# Substitutions in an antibody Fv against a DUF6471 domain

The target was a DUF6471 domain-containing protein from Pseudomonadota. Its site was largely helical, with charged side chains surrounding a hydrophobic patch. All structures and binding effects here were computed, not measured, and could be mistaken.

Target sequence: MDWNKEARRVLRFEMKIREIGYKELLKRLNSIDVTNETERSIASKVSRGTFSAAFFLQCMRAMGVSALDVSGDPVTSVKKNE

Starting Fv, heavy and light variable domains: VH: EVQLQESGPSLVKPSQTLSLTCSVTGDSVTNGDQSWIRKFPGNKLEYMGYISDQGDTYYHPSLKSRISITRDTSKNQYYLQLNSVTTEDTATYYCARGSMDYWGQGTSVTVSS VL: DIVLTQSPATLSVTPGDSVSLSCRASQSILMLLHWYQQKSHESPRLLIKYANRLLSGIPSRFSGSGSGTDFTLSINSVETEDFGMYFCQQALDDIYTFGGGTKLEIK

In silico complex, binder last:
Amino acid sequence: MDWNKEARRVLRFEMKIREIGYKELLKRLNSIDVTNETERSIASKVSRGTFSAAFFLQCMRAMGVSALDVSGDPVTSVKKNE
Amino acid sequence: EVQLQESGPSLVKPSQTLSLTCSVTGDSVTNGDQSWIRKFPGNKLEYMGYISDQGDTYYHPSLKSRISITRDTSKNQYYLQLNSVTTEDTATYYCARGSMDYWGQGTSVTVSS
Amino acid sequence: DIVLTQSPATLSVTPGDSVSLSCRASQSILMLLHWYQQKSHESPRLLIKYANRLLSGIPSRFSGSGSGTDFTLSINSVETEDFGMYFCQQALDDIYTFGGGTKLEIK
Repeated sequence: MDWNKEARRVLRFEMKIREIGYKELLKRLNSIDVTNETERSIASKVSRGTFSAAFFLQCMRAMGVSALDVSGDPVTSVKKNE
Repeated sequence: EVQLQESGPSLVKPSQTLSLTCSVTGDSVTNGDQSWIRKFPGNKLEYMGYISDQGDTYYHPSLKSRISITRDTSKNQYYLQLNSVTTEDTATYYCARGSMDYWGQGTSVTVSS
Repeated sequence: DIVLTQSPATLSVTPGDSVSLSCRASQSILMLLHWYQQKSHESPRLLIKYANRLLSGIPSRFSGSGSGTDFTLSINSVETEDFGMYFCQQALDDIYTFGGGTKLEIK
């Protein structure tokens, strides 16, 4: 299982459903006093899926995410036996 | 309104390089991701890859060794280069915005000796 | 790879009928599924994004539902301009995949 890919997918899901790109995410991070990022640094961290939990929480706060569902299966398998 | 238009050869010989251009009007090629998709005979669609707003490229794994997507921001165009083509690369090629809400008309490419 | 299986492959109906088209994913894609219509000799047209968000300009007789692995495109009272191919597409991965399509044809 590739947990870095799963981490990226969770973060990108919240971005996609809200139609927030990296430029807008940067603006929102800056608005909550997270000012140590660039558009490219955000994109690189998200792409690798190796971002810190702190960075993840900053992104969730910046996008207004109040709850996460982490109960899904890893990307690499199908689970359909019900 | 955003518009996309594919251009390039309609016939390419096996082992040659397929080169296509997507011309974009109504928005910048640096605004969001820019994609290439193809439709094979038999109605199968394949997402080939994209170039990000940052200029980074992401390719379908089966094409990684042969594909190149580039852009020219001064001309507001982006490009597909597919090397070493075979008859299995015969398809209609589309360019599309990463949001997939705007597509070009498509250009039919046949690979034949 | 995330595989999308569309059924039925062909659906023959009379204008005025209501129909449902199925798309099943090999693993959960949450709500990250888009629906397209493609008529002969045209490019695909995005109808619905994120399972149930109808794009502006698409007739309200189209609707989408589902999440996880099972998704449905519904057309309430099919009109003659609706005949053609319908594709689903997953948007979970950075490299998208498409279903094999459902052909909606006149009976």

Residues are numbered sequentially along each chain, not by an antibody convention. In the starting model, the light chain covered target Phe13, Lys16 and Ile17 and formed salt bridges with target Arg8, Arg9, Arg12 and Glu19. The heavy chain met target Glu39 and Arg40.

## Trial 1

Heavy-chain Gln54→Asn with light-chain Met31→Trp/Leu32→Tyr was predicted to bind more loosely than the starting design, and was dropped. Gln54 had hydrogen-bonded to target Glu39, while Met31 and Leu32 had packed against target Phe13. The variant could not be placed reliably. A shortened amide or crowding by two aromatic rings might have been responsible.

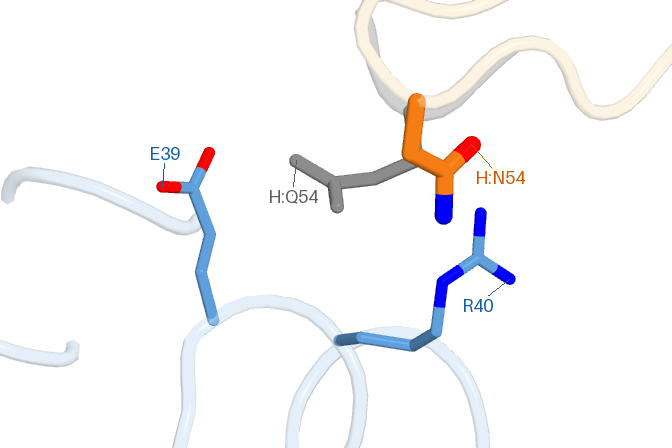
Heavy-chain Gln54→Asn laid onto the earlier pose near target Glu39 and Arg40, with the old side chain gray, the new one orange and target residues blue. The close-ups each come from a single predicted structure, whose polar contacts are dashed; the text counts only contacts that most of the models share.

## Trial 2

Relative to the starting design, light-chain Tyr50→Lys probably bound worse, according to the model, and was discarded. Tyr50, in CDR-L2, had packed on target Lys16 and Ile17 and hydrogen-bonded to the Lys16 backbone. The variant's pose was uncertain, but lysine plausibly sacrificed a broad packing surface while bringing positive charge near another lysine.

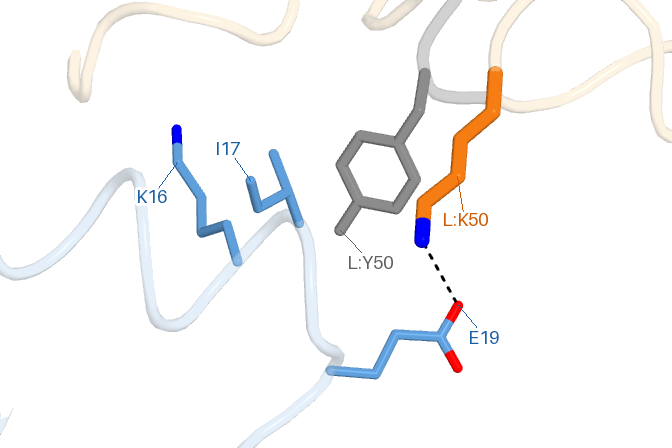
Light-chain Tyr50→Lys beside target Lys16, Ile17 and Glu19.

## Trial 3

Light-chain Met31→Leu left predicted affinity about level, so the starting design was retained. Methionine, in CDR-L1, had packed on target Phe13 and Ile17, whereas leucine made no lasting contact. The contacts did not explain why this loss cost so little.

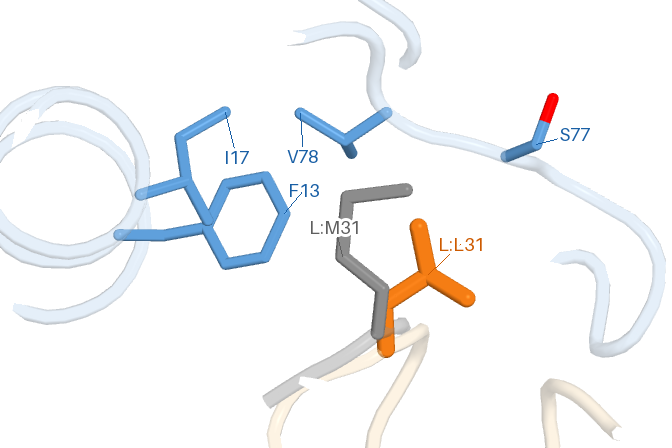
Light-chain Met31→Leu with target Phe13, Ile17, Ser77 and Val78.

## Trial 4

With heavy-chain Asp53→Asn/Gln54→Arg and light-chain Leu92→Phe, the target was expected to be held more weakly, and the set was rejected. Asparagine removed a negative charge near target Glu39, which might have helped. However, Arg54 put positive charge where glutamine had packed on target Arg40, and Phe92 enlarged a residue lying against target Arg9. Without a dependable pose, these effects could not be weighed.

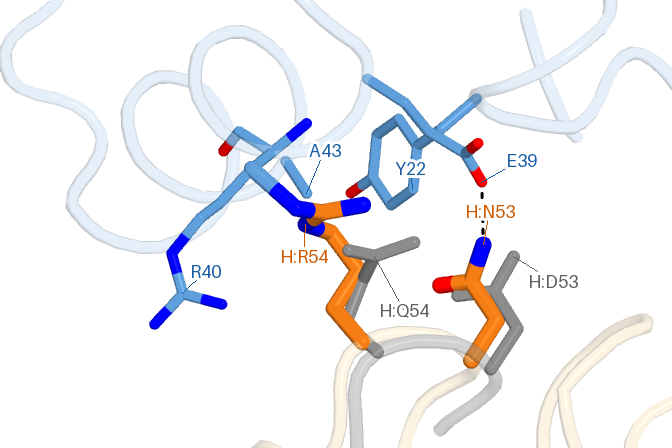
Heavy-chain Gln54→Arg/Asp53→Asn with target Tyr22, Glu39, Arg40 and Ala43.

## Trial 5

Heavy-chain Asn31→Asp/Gln54→Phe with light-chain Leu30→Gln was predicted to bind more tightly than the starting design, and became the best design so far. The pose shifted. Phe54, in CDR-H2, gave up the hydrogen bond to target Glu39 but kept the packing on Glu39 and Arg40 and the backbone hydrogen bond to Arg40. It also reached target Ala43.

Gln30 packed on target Phe13 as leucine had, and heavy-chain position 31 made no steady contact in either form. Charged side chains have nonpolar stems on which a ring can rest, so Phe54 offered a plausible explanation, although its contribution was not isolated.

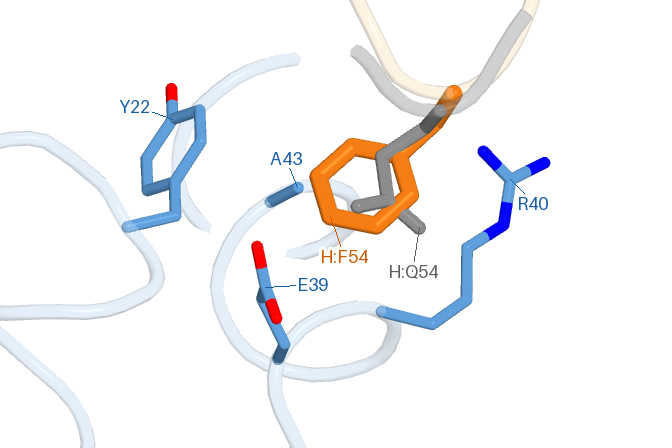
Heavy-chain Gln54→Phe with target Tyr22, Glu39, Arg40 and Ala43.

## Trial 6

Relative to the best design so far, light-chain Met31→Phe was modelled as binding far worse and was not kept. Methionine had packed on target Phe13, and its replacement left no credible pose. A rigid ring may have been too bulky for a space that accepted a flexible aliphatic chain.

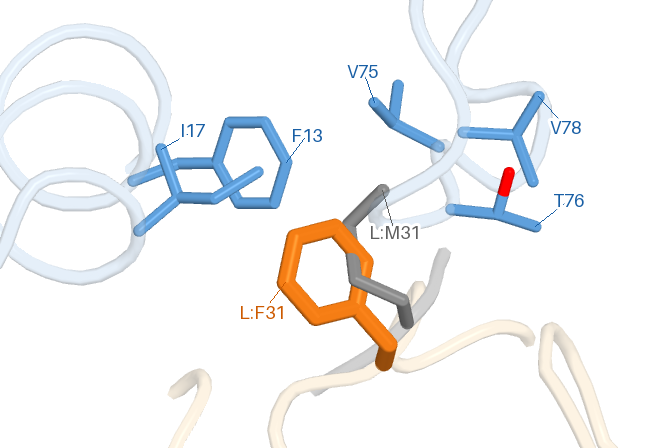
Light-chain Met31→Phe with target Phe13, Ile17, Val75, Thr76 and Val78.

## Trial 7

Light-chain Arg53→Ser brought a predicted loss of affinity and was set aside. This CDR-L2 arginine had hydrogen-bonded to the backbone of target Ile17 and formed a salt bridge with target Glu19. The variant's placement was unresolved, but serine, short and uncharged, was unlikely to reproduce either interaction.

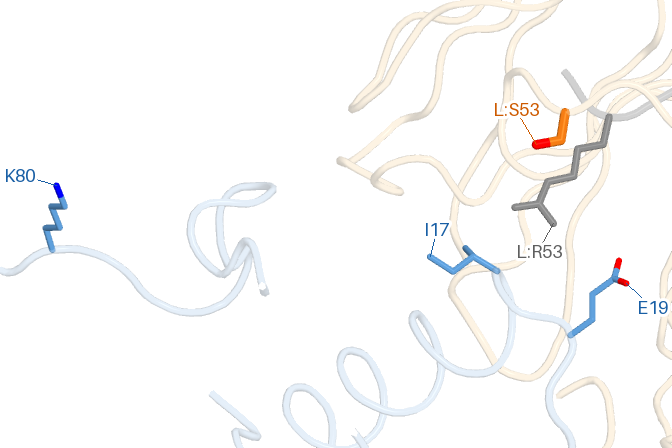
Light-chain Arg53→Ser near target Ile17, Glu19 and Lys80.

## Trial 8

Heavy-chain Tyr58→His with light-chain Lys49→Arg/Asp94→Glu was expected to hold the target more weakly, and was not adopted. Tyr58 had hydrogen-bonded to target Ser47, framework Lys49 had paired with target Glu19, and Asp94 with target Arg8 and Arg12. No reliable pose emerged. Both light-chain charges were conserved, so side-chain geometry may have mattered, though losing the tyrosine could also explain the result.

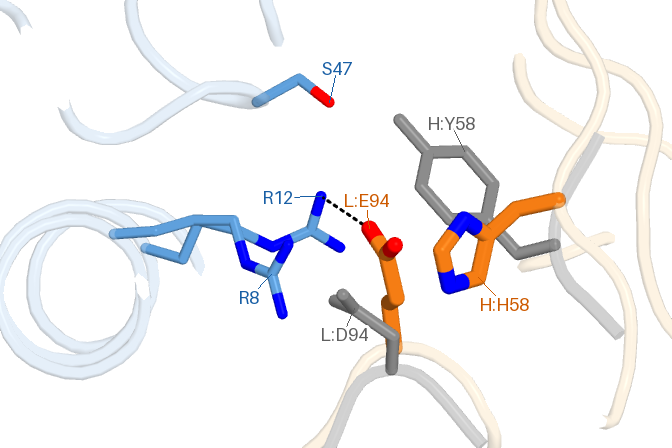
Light-chain Asp94→Glu and heavy-chain Tyr58→His with target Arg8, Arg12 and Ser47.

## Trial 9

Light-chain Arg53→Glu/Leu92→His/Asp94→Tyr was predicted to bind far more loosely than the best design so far, and was discarded. The model could not settle on a pose. Glu53 reversed the charge that had paired with target Glu19, His92 replaced the leucine against target Arg9, and Tyr94 removed the partner of target Arg8 and Arg12. Disrupted charge pairing was a reasonable inference for the set.

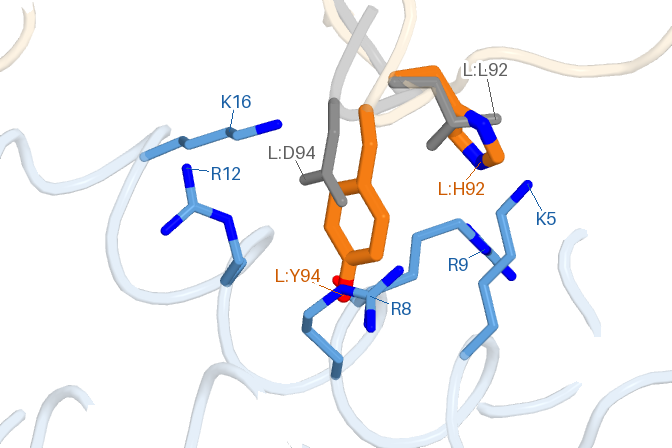
Light-chain Asp94→Tyr/Leu92→His laid onto the earlier pose near target Lys5, Arg8, Arg9, Arg12 and Lys16.

## Trial 10

Relative to the best design so far, light-chain Met31→Leu was computed to bind better and was carried forward. The pose shifted, and leucine packed on target Ile17 and Val75, whereas methionine had lain on Phe13. Light-chain Tyr50 gained packing on target Ile17, and light-chain Asp94 gained a salt bridge with target Lys16.

The same substitution had been neutral in trial 3. Its benefit therefore seemed to depend on the background established in trial 5, which included the neighbouring Gln30.

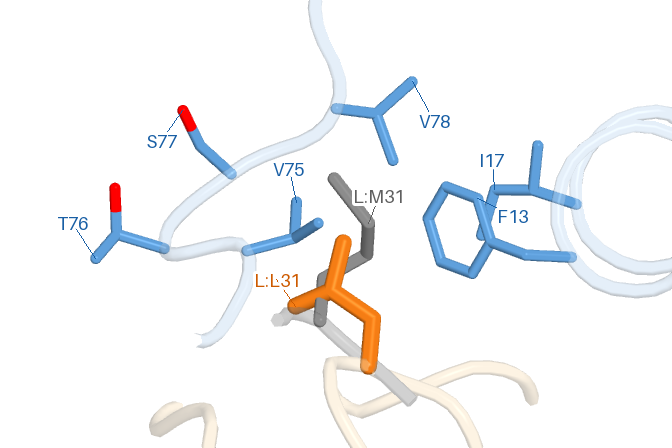
Light-chain Met31→Leu with target Phe13, Ile17, Val75, Thr76, Ser77 and Val78.

## Trial 11

Heavy-chain Thr30→Phe with light-chain Ser28→Ile/Asp93→Asn gave a large predicted loss of affinity and was rejected. All three positions had only grazed the target, and none gained a firm contact. Elsewhere in the light chain, Leu32 lost its packing on target Lys16, Leu92 its backbone hydrogen bond to that lysine, and Arg53 its salt bridge with target Glu19. Peripheral residues may thus have helped to position the central ones.

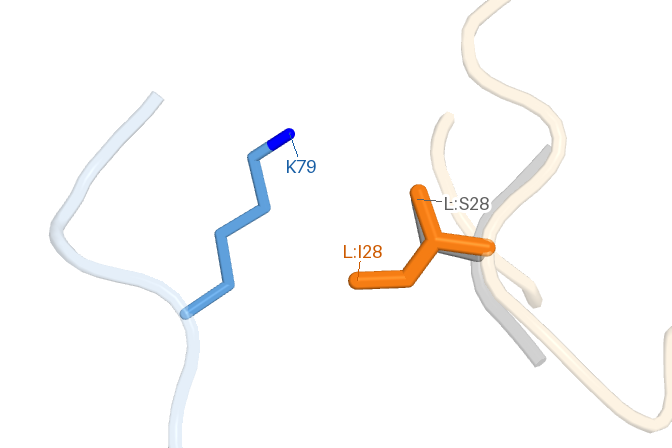
Light-chain Ser28→Ile near target Lys79, with the old binder laid onto the new pose.

## Trial 12

With light-chain Leu31→Phe/Tyr50→Trp/Arg53→Lys, the target was expected to be held far more weakly, and the set was dropped. In a shifted pose, Phe31 touched target Phe13 instead of Ile17 and Val75. Trp50 kept its packing on target Ile17 but lost Lys16 and Glu19, including the hydrogen bond to the Lys16 backbone. Lys53 made no steady contact, and light-chain Leu32 left target Lys16. Preserving chemical class had not preserved the interface.

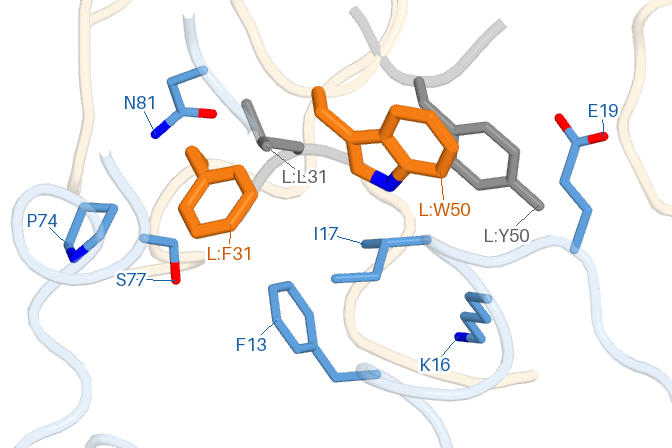
Light-chain Leu31→Phe/Tyr50→Trp with target Phe13, Lys16, Ile17, Glu19, Pro74, Ser77 and Asn81.

## Trial 13

Light-chain Gln30→Tyr was predicted to bind much more loosely than the best design so far, and was not kept. Glutamine had packed on target Phe13. Tyrosine instead hydrogen-bonded to the backbone of target Gly72 and packed on Asp73, Pro74 and Val75. Meanwhile, light-chain Leu31 lost target Ile17, and light-chain Arg53 lost its salt bridge with target Glu19. The new contacts apparently did not compensate for those surrendered.

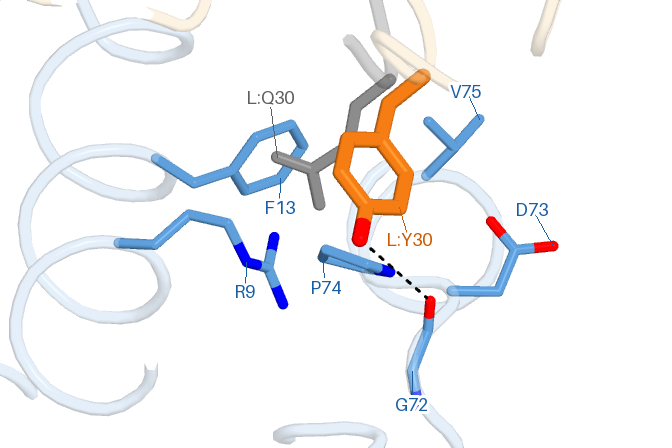
Light-chain Gln30→Tyr with target Arg9, Phe13, Gly72, Asp73, Pro74 and Val75.

## Trial 14

Relative to the best design so far, light-chain Arg53→Leu was modelled as binding far worse and was abandoned. No trustworthy pose was found. Leucine could in principle have imitated arginine's packing on target Ile17, but not its hydrogen bond to that residue's backbone or its salt bridge with target Glu19. As with serine, the missing guanidinium group was a likely cause.

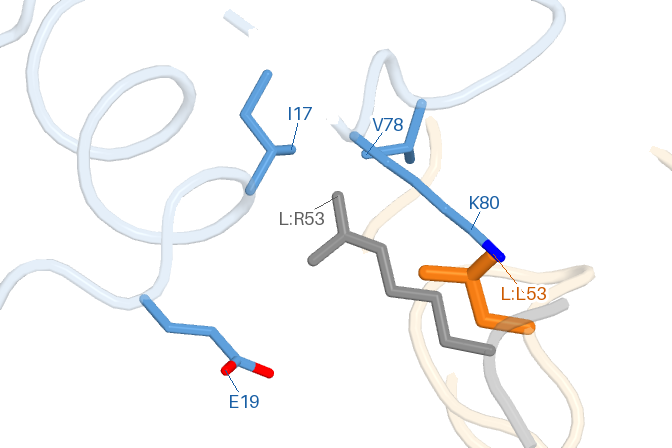
Light-chain Arg53→Leu with target Ile17, Glu19, Val78 and Lys80.

## Trial 15

Heavy-chain Phe54→Ile with light-chain Arg53→Gly/Asp93→Ser produced a large predicted drop in affinity and was discarded. The pose moved. Ile54 still packed on target Glu39 and Ala43 but lost Arg40, Gly53 made no stable contact, and Ser93 only brushed target Lys16. Light-chain Leu31 and Leu32 lost target Ile17 and Lys16, respectively. Heavy-chain Asp53 no longer lay near the like charge of target Glu39, but any relief was evidently outweighed.

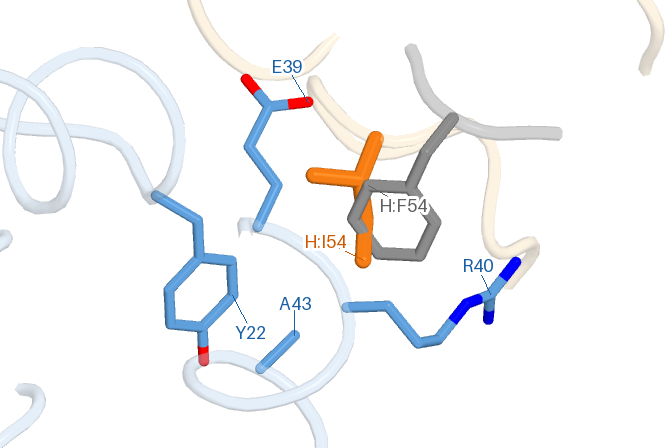
Heavy-chain Phe54→Ile with target Tyr22, Glu39, Arg40 and Ala43.

## Trial 16

With light-chain Leu92→Glu, the target was expected to be held more tightly, and the variant became the best design so far. This CDR-L3 glutamate kept leucine's packing on target Arg9 and its backbone hydrogen bond to target Lys16, while adding a salt bridge with Arg9. Its methylene groups and carboxylate plausibly matched both the stem and the charged tip of arginine.

Light-chain Gln30 also gained packing on target Arg9, and light-chain Leu31 on target Phe13. Light-chain Arg53 lost its salt bridge with target Glu19, suggesting that this pairing was not the arginine's only value.

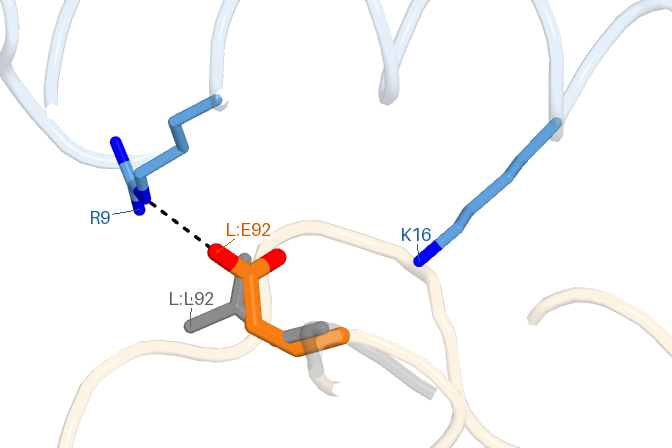
Light-chain Leu92→Glu with target Arg9 and Lys16.

## Trial 17

Heavy-chain Phe54→Leu was predicted to bind on a par with the best design so far, so phenylalanine stayed. Leucine retained the packing on target Glu39 and Arg40 and the backbone hydrogen bond to Arg40, but not the contact with Ala43. Heavy-chain Thr30 lost a backbone hydrogen bond to target Lys23, and light-chain Asp94 its salt bridge with target Lys16. Neither these contacts nor an aromatic ring appeared essential.

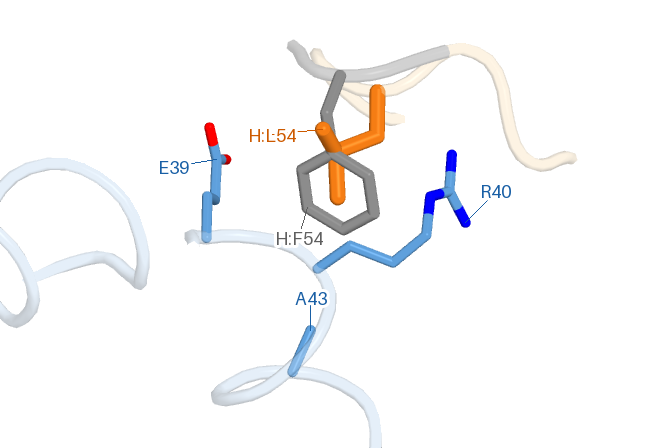
Heavy-chain Phe54→Leu with target Glu39, Arg40 and Ala43.

## Trial 18

Relative to the best design so far, heavy-chain Asp31→Ala was computed to bind about equally, and aspartate was retained. Both residues only skimmed target Lys23, so the charge at this CDR-H1 position seemed to contribute little.

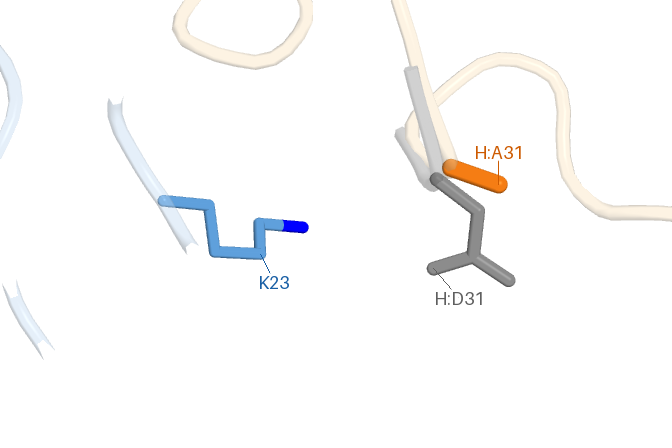
Heavy-chain Asp31→Ala beside target Lys23.

## The final design

The best design overall came from trial 16 and carried heavy-chain Asn31→Asp/Gln54→Phe and light-chain Leu30→Gln/Met31→Leu/Leu92→Glu. It was predicted to bind far better than the starting Fv, with a confidently modelled interface.

Final sequences: VH: EVQLQESGPSLVKPSQTLSLTCSVTGDSVTDGDQSWIRKFPGNKLEYMGYISDFGDTYYHPSLKSRISITRDTSKNQYYLQLNSVTTEDTATYYCARGSMDYWGQGTSVTVSS VL: DIVLTQSPATLSVTPGDSVSLSCRASQSIQLLLHWYQQKSHESPRLLIKYANRLLSGIPSRFSGSGSGTDFTLSINSVETEDFGMYFCQQAEDDIYTFGGGTKLEIK

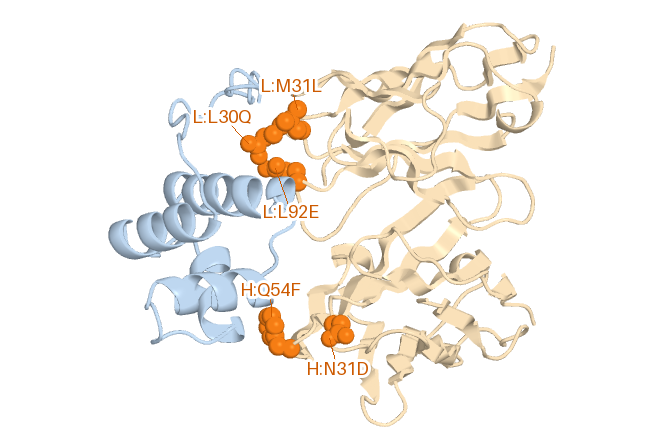
The final complex, with the target pale blue, the binder pale orange and side chains differing from the start shown as orange spheres.

## What this target wants from a binder

The predictions favored moderately sized side chains over target Phe13: Gln30, Leu31 and Leu32 in the light chain. Aromatic replacements at light-chain positions 30 and 31 fared poorly. Beside them, the models favored keeping light-chain Tyr50 and Arg53, which combined packing with hydrogen bonds to the backbone of target Lys16 and Ile17. Every variant that replaced either was predicted to bind worse, even those using tryptophan or lysine.

Around this core, the predictions favored complementary charges. Light-chain Glu92 paired with target Arg9, Asp94 with Arg12 and Lys16, and Lys49 with Glu19. Heavy-chain Asp53 and Asp56 paired with target Lys23 and Arg40. Of these pairings, only that of Glu92 was tested by a single substitution.

At heavy-chain position 54, phenylalanine and leucine served about equally against target Glu39 and Arg40, while heavy-chain position 31 tolerated alanine. Overall, the predictions argued against removing the acidic residues of CDR-L3, and against adding bulk that gained peripheral contacts at the expense of target Phe13, Lys16 and Ile17.